# Fitting a minibinder to a DUF6922 domain

The target, a DUF6922 domain-containing protein from a Deltaproteobacteria bacterium, posed a mixed chemical problem. Its largely helical site set aromatic and aliphatic side chains beside charged ones, so a partner had to cover greasy surface while accommodating nearby charges. All structures and effects on binding described here were computed rather than measured.

Target sequence: MIKPETIPDHILRCFWSYDLTKLDLDRHKNFIITQVLNYGDWQGVKWLYENYSEDDLKQVIKEPRRGLWFKRALNFWLTVLEIDLPPKEFDRATFR

Starting binder, 93 residues: QSYPDQALQLAKEQVAQGKFDVEKIRAVVAEFLKQYTPEESAEAVKELDRAFKKLDRKLAEAETVEEKKMIMLQGTMRIAQIMLKLEKAKREQ

The predicted pose of the binder on its target:
């Protein structure tokens, strides 16, 4: 369970349309990492490293969920973390 | 302002000015590493060396200013992440 008083403002912005009191760091790991990498800034990335391992981040972007990603964000993180993703998987994961 | 913050801010300032001076980023990392023994930082130093070599190579290969800007930001982001991992590992000892 994410404790509301421990959530920095820059993380709150990544989830502005969601009830954060219902998010669980372990249960919703994929969703939380996806949202922060898509919408967040460097402060969001630092928060991810405090709560997850780098392997957790890599596993999320190796199997990106359908339609959840901005193309620029997914391409950026694949490059930074040196993950190869087949073109059809990239297209399936991104919108626009 | 932490050293990972400084590295990334410097990269952003540089690309905004059309500059790509990796040596300024190296200087920030050098100051950061003074906080650790060689044993504590051994893995991070290996990752950082590889990251800087890749950054230098990709900047030299880039054909446009826009490519160089993205390469600088991506490379410095990786460097900042390596620094964060070392900070976390030390804190959890």
């Amino acid at each position: 369970m994410i404790k509301p008083e421990t959530i920095p403002d820059h993380i709150l912005r990544c989830f502005w349309s969601y009830d954060l009191t219902k998010l669980d760091l372990d249960r919703h790991k994929n969703f939380i990492i996806t949202q922060v990498l898509n919408y967040g800034d460097w402060q969001g990335v630092k928060w991810l490293y405090e709560n997850y391992s780098e392997d957790d981040l890599k596993q999320v972007i190796k199997e990106p969920r359908r339609g959840l990603w901005f193309k620029r964000a997914l391409n950026f993180w694949l490059t930074v973390l040196e993950i190869d993703l087949p073109p059809k998987e990239f297209d399936r994961a991104t919108f626009r | 302002q932490s050293y990972p913050d400084q590295a990334l801010q410097l990269a952003k300032e540089q690309v905004a000015q059309g500059k790509f001076d990796v040596e300024k980023i190296r200087a920030v990392v050098a100051e950061f590493l003074k906080q650790y023994t060689p044993e504590e930082s051994a893995e991070a130093v290996k990752e950082l060396d590889r990251a800087f070599k890749k950054l230098d190579r990709k900047l030299a290969e880039a054909e446009t200013v826009e490519e160089k800007k993205m390469i600088m930001l991506q490379g410095t982001m990786r460097i900042a992440q390596i620094m964060l991992k070392l900070e976390k590992a030390k804190r959890e000892q």

The binder, which served as the first lead, laid helix 4 across the target's Trp42, Tyr49, Phe76 and Val80. Helix 1 met the target's Trp42 and Lys46, and helix 3 its Glu82. Every replacement below was made in the binder.

## Trial 1: aspartate 5 to methionine

In silico, the methionine variant's affinity fell far below the current lead's. Aspartate in helix 1 had hydrogen-bonded to the target's Trp42 and formed a salt bridge with Lys46. Methionine yielded no reliable pose, probably for want of that carboxylate.

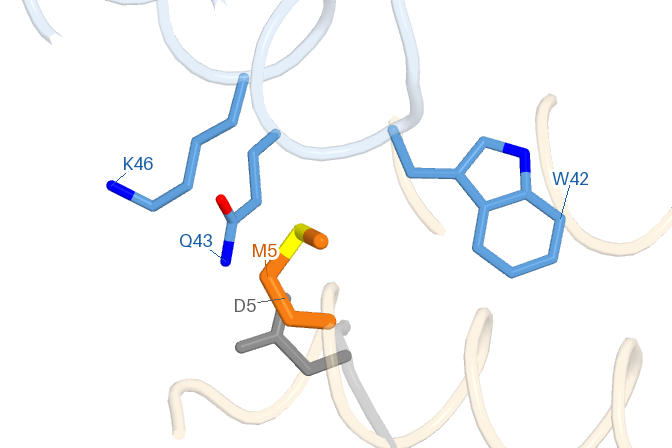
Aspartate 5 to methionine near the target's Trp42 and Lys46, with the old side chain gray, the new orange and target residues blue. Dashes in these pictures mark polar contacts in a single prediction; the discussion ignores those that don't recur across predictions.

## Trial 2: arginine 78 to lysine

The lysine variant was predicted to be a much weaker binder. Arginine in helix 4 had both paired with the target's Glu54 and rested against Val80. Lysine kept only the salt bridge, suggesting that charge alone could not replace the broad guanidinium group.

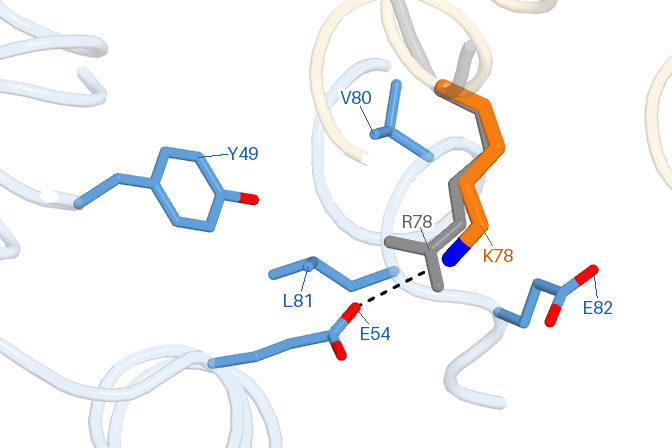
Arginine 78 to lysine near the target's Glu54 and Val80.

## Trial 3: arginine 50 to lysine, lysine 88 to arginine

These replacements disfavored modelled binding. Position 50 still paired with the target's Glu82, and position 88 still hydrogen-bonded to the backbone of Tyr49 and Tyr52. The binder's Arg91 lost its salt bridge to the target's Glu50, a possible cost attributable to neither replacement individually.

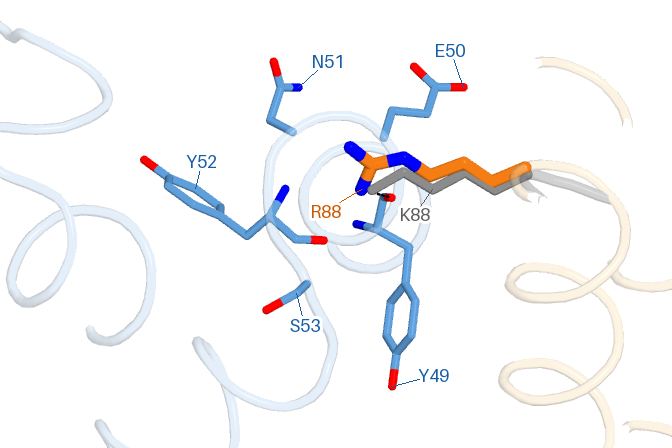
Lysine 88 to arginine near the target's Tyr49 and Tyr52.

## Trial 4: lysine 85 to leucine

Computed affinity was on par with the current lead's. Leucine, in helix 4, preserved lysine's packing against the target's Tyr49 but gave up the salt bridge to Glu54, which therefore seemed dispensable. Lysine was retained.

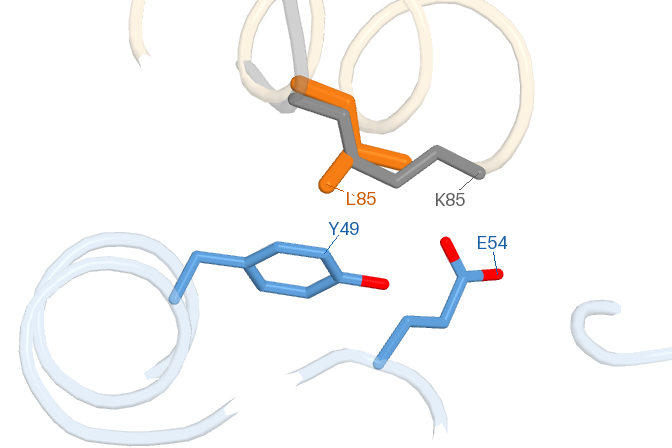
Lysine 85 to leucine near the target's Tyr49 and Glu54.

## Trial 5: glutamine 74 to valine, alanine 80 to tyrosine

This variant was expected to bind far more weakly, and its pose shifted. Valine touched the target's Phe76, Trp77 and Val80, whereas glutamine had touched Phe76, Thr79 and Val80. Alanine had sat against the target's Trp42, but tyrosine reached Lys46 and hydrogen-bonded to Glu50. Its bulk may have forced the shift, although valine could have contributed.

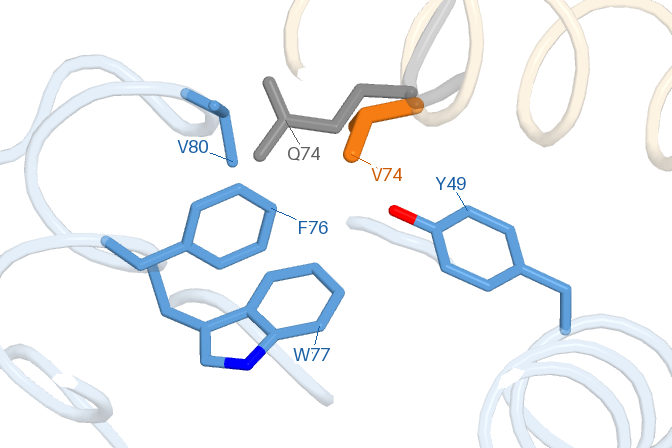
Glutamine 74 to valine near the target's Phe76, Trp77 and Val80, with the old binder laid onto the new pose.

## Trial 6: aspartate 56 to glutamate

This helix 3 replacement had a neutral influence on predicted binding. Neither acid made a persistent contact with the target, and aspartate stayed.

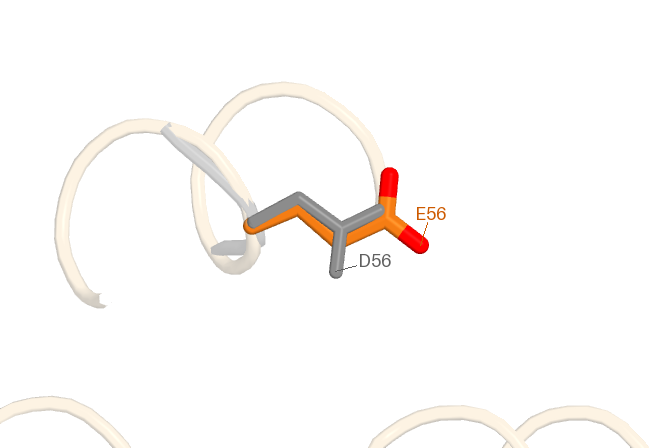
Aspartate 56 to glutamate, with no target residue close enough to draw.

## Trial 7: glutamine 6 to arginine, glutamine 17 to asparagine

Modelled affinity improved, and the variant became the current lead. Neither helix 1 position touched the target consistently before or after, so the contacts did not explain the gain.

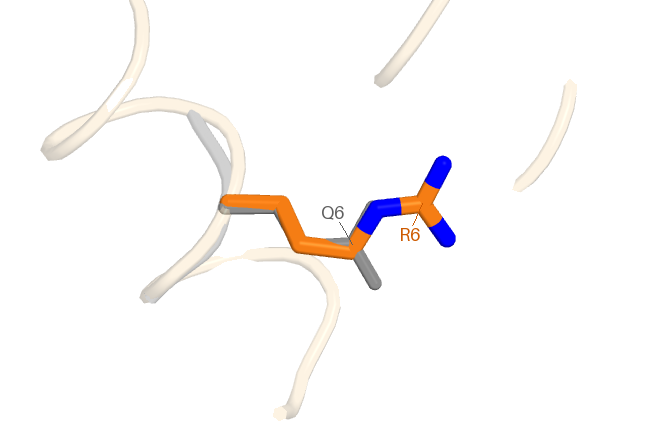
Glutamine 6 to arginine, with no target residue close enough to draw.

## Trial 8: methionine 77 to phenylalanine, arginine 78 to lysine

The pair made a far weaker predicted binder, with no dependable pose. Methionine had nestled among the target's Trp42, Phe76, Trp77 and Val80, where a rigid ring might fit poorly. However, lysine 78 had already been damaging alone, so phenylalanine's effect remained unknown.

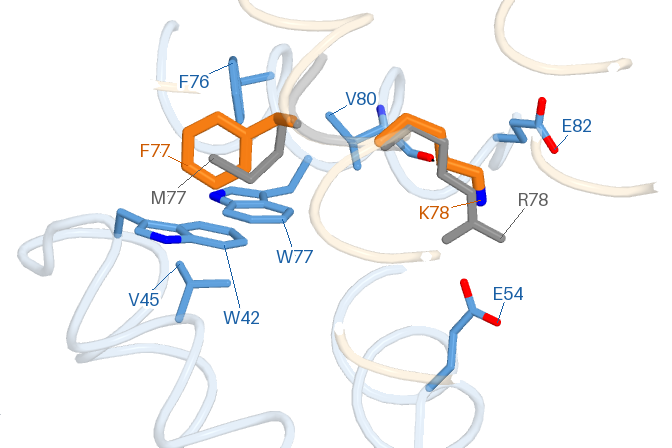
Methionine 77 to phenylalanine and arginine 78 to lysine near the target's Trp42, Glu54, Phe76 and Val80.

## Trial 9: aspartate 5 to isoleucine

Isoleucine strongly disfavored computed binding and left the pose uncertain. Like methionine, it could not reproduce aspartate's polar bonds to the target's Trp42 and Lys46, and hydrophobicity was apparently no substitute.

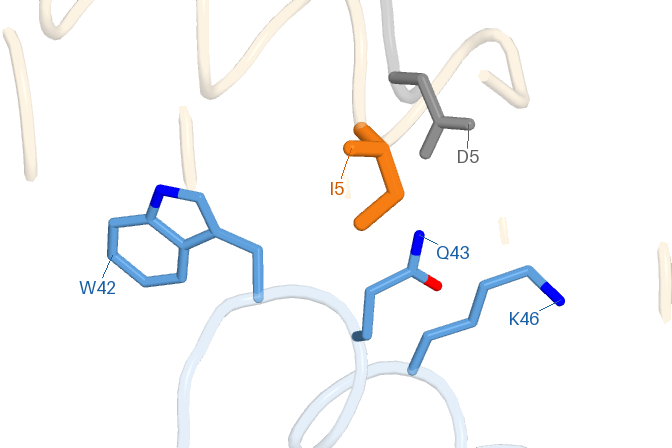
Aspartate 5 to isoleucine near the target's Trp42 and Lys46.

## Trial 10: glutamine 74 to lysine

In silico, affinity declined steeply relative to the current lead. Lysine lay against the same target residues as glutamine, Phe76, Thr79 and Val80, so the contacts offered no explanation. A charge may have been unwelcome on this largely nonpolar patch.

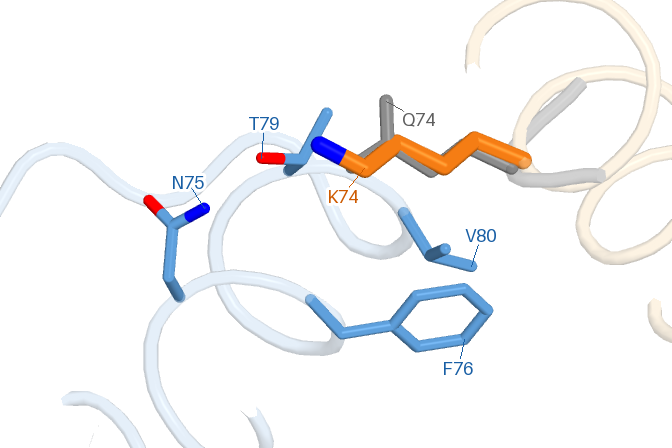
Glutamine 74 to lysine near the target's Phe76, Thr79 and Val80.

## Trial 11: glutamine 14 to methionine, leucine 73 to tryptophan

This variant was a stronger predicted binder and became the current lead. Leucine in helix 4 had only grazed the target's Phe76, whereas the larger tryptophan packed against both Phe76 and the target's Pro4. Position 14 made no lasting contact either way, and the binder's Gln81 lost its hydrogen bond to the target's Tyr49. Neither replacement could be credited alone.

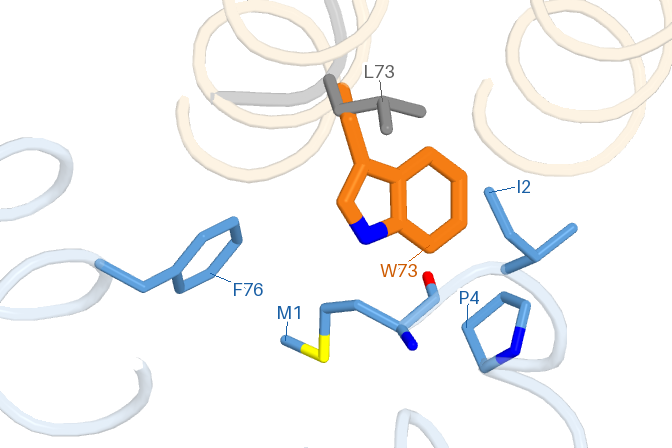
Leucine 73 to tryptophan near the target's Pro4 and Phe76.

## Trial 12: arginine 78 to asparagine, lysine 85 to leucine

Together these greatly disfavored modelled binding, and no credible pose emerged. They removed both salt bridges to the target's Glu54. Since leucine 85 alone had been tolerated, the short, neutral asparagine was the likelier cause.

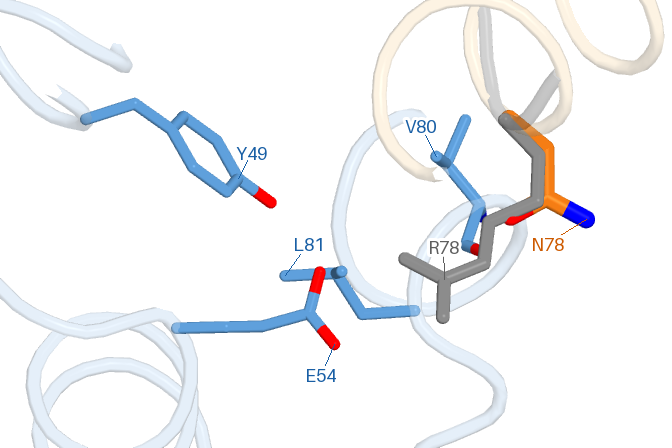
Arginine 78 to asparagine near the target's Glu54 and Val80, with the variant laid onto the earlier design's pose.

## Trial 13: glutamine 81 to valine

Computed affinity rose, and valine was carried forward in the current lead. Glutamine, in helix 4, had by now only packed against the target's Tyr49, and valine did likewise, perhaps benefiting from having no amide to desolvate. The binder's Lys88 gained a hydrogen bond to the backbone of the target's Glu50, while the binder's Gln74 lost touch with the target's Val80.

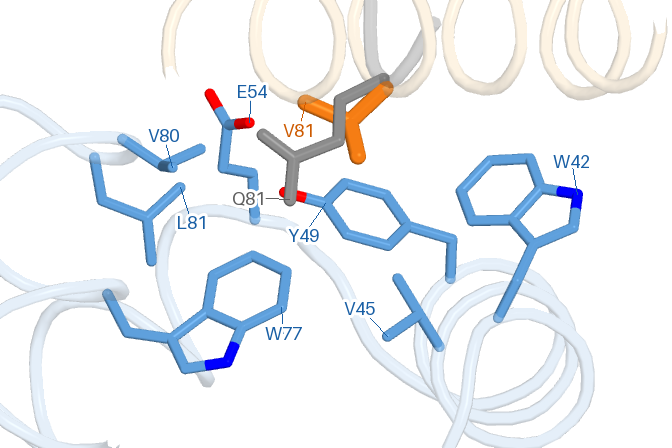
Glutamine 81 to valine near the target's Tyr49, Trp77 and Val80.

## Trial 14: arginine 50 to tryptophan, arginine 78 to glutamine

The variant was expected to be a weaker binder. Both new residues hydrogen-bonded to the target's Glu82, and glutamine still touched Val80, but the arginines' salt bridges to Glu82 and Glu54 were gone. Neutral hydrogen bonds seemingly did not repay the lost charge pairs.

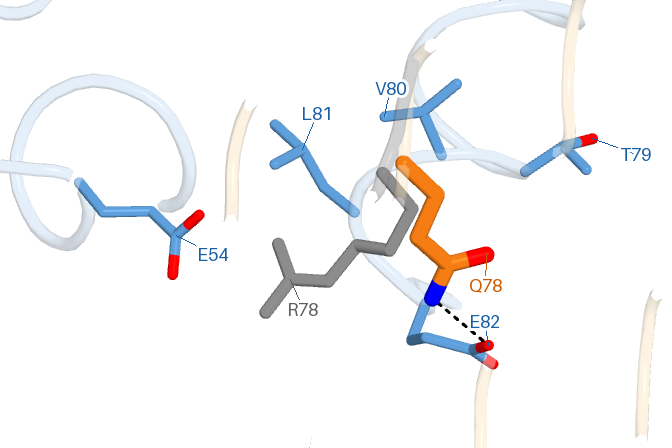
Arginine 78 to glutamine near the target's Glu54, Val80 and Glu82.

## Trial 15: tryptophan 73 to aspartate, leucine 84 to isoleucine

These replacements had little influence on predicted binding and were not adopted. Isoleucine matched leucine's packing against the target's Trp42, Lys46 and Tyr49. Aspartate scarcely reached Phe76, which cast doubt on the importance of tryptophan's contact there.

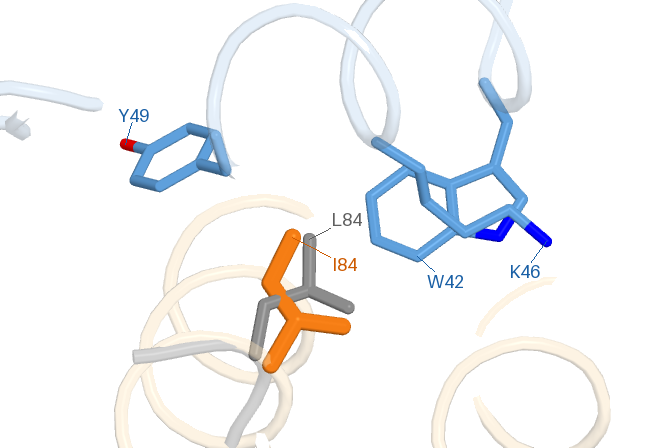
Leucine 84 to isoleucine near the target's Trp42, Lys46 and Tyr49.

## Trial 16: lysine 54 to leucine

Modelled affinity stayed level, and the current lead was kept. Lysine in helix 3 had formed a salt bridge with the target's Glu82, which leucine merely brushed. The binder's Arg50, paired with the same glutamate, may have sufficed.

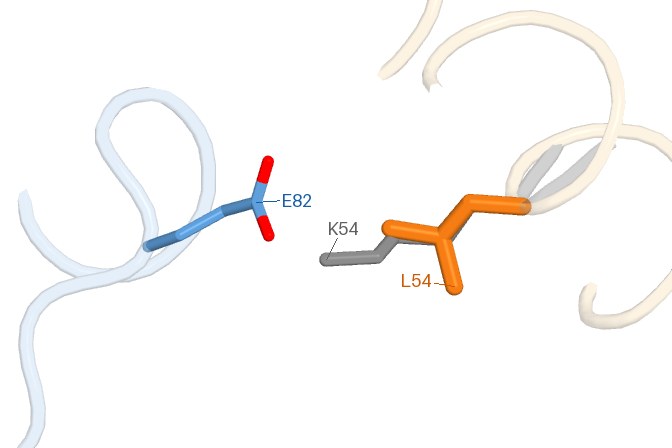
Lysine 54 to leucine near the target's Glu82.

## Trial 17: aspartate 5 to glutamate

The glutamate variant was predicted to bind equally well, and aspartate stayed. Glutamate kept the hydrogen bond to the target's Trp42 and the salt bridge to Lys46, and added packing against Trp42. The carboxylate apparently mattered more than side-chain length.

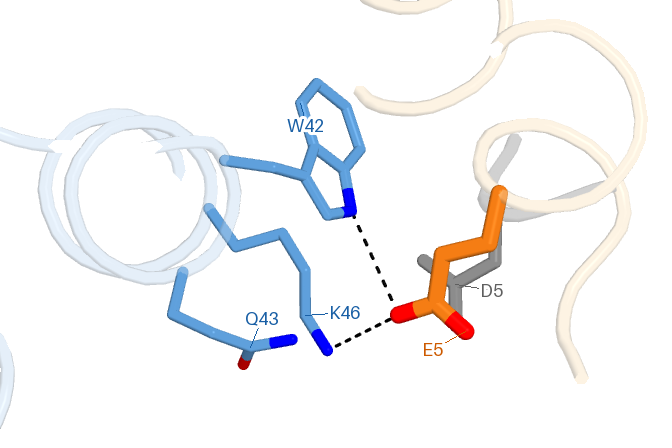
Aspartate 5 to glutamate near the target's Trp42 and Lys46.

## Trial 18: lysine 54 to tyrosine, tryptophan 73 to leucine

This pair was neutral for computed binding and was set aside. Tyrosine exchanged the salt bridge to the target's Glu82 for a glancing contact with Thr79. Leucine largely withdrew from the target's Phe76, although the binder's Met70 packed there, perhaps compensating.

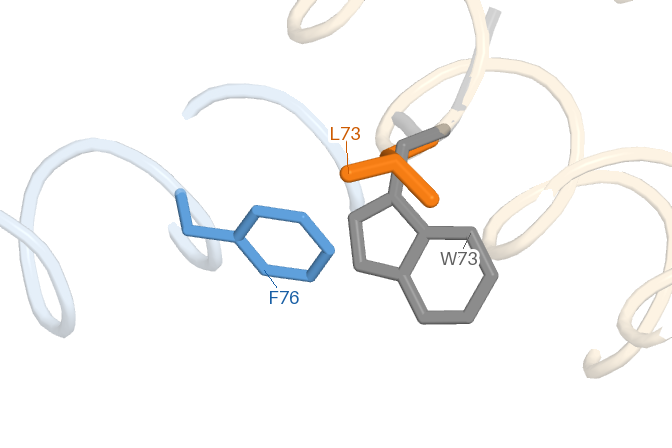
Tryptophan 73 to leucine near the target's Phe76.

## What the target asks of a binder

The best design was that of trial 13, carrying Arg6, Met14, Asn17, Trp73 and Val81. Its interface was modelled with confidence, and its predicted binding far surpassed the starting binder's.

Final sequence: QSYPDRALQLAKEMVANGKFDVEKIRAVVAEFLKQYTPEESAEAVKELDRAFKKLDRKLAEAETVEEKKMIMWQGTMRIAVIMLKLEKAKREQ

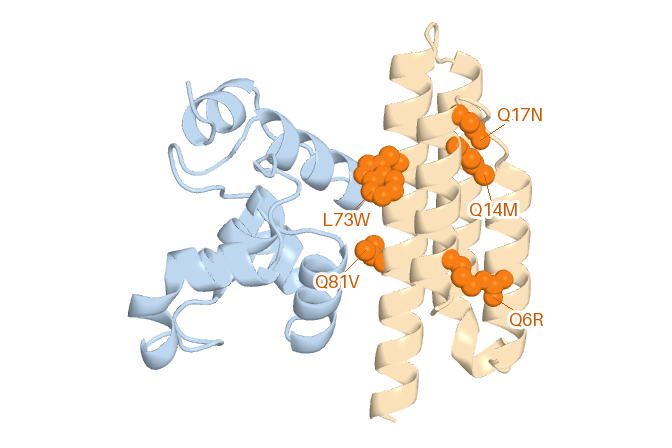
The final complex, with the target pale blue, the binder pale orange and side chains that differ from the start as orange spheres.

The predictions favored a nonpolar center flanked by specific charge pairs. The binder's Met77, Ala80, Val81 and Leu84 covered the surface around the target's Trp42, Tyr49 and Phe76. Valine outperformed glutamine at position 81, and isoleucine appeared acceptable at 84. Bulky rings at 77 and 80 were suspect, though never tested alone.

At the edges, the predictions favored a carboxylate at binder position 5, facing the target's Trp42 and Lys46, and arginine at 78, spanning the target's Glu54 and Val80. They also supported keeping the binder's Arg50 and Lys88, on evidence from paired replacements only. Binder positions 54, 73 and 85 were more permissive. The clearest choices to avoid were a hydrophobic side chain at 5, lysine at 74, and giving up arginine at 78, even for another positive charge.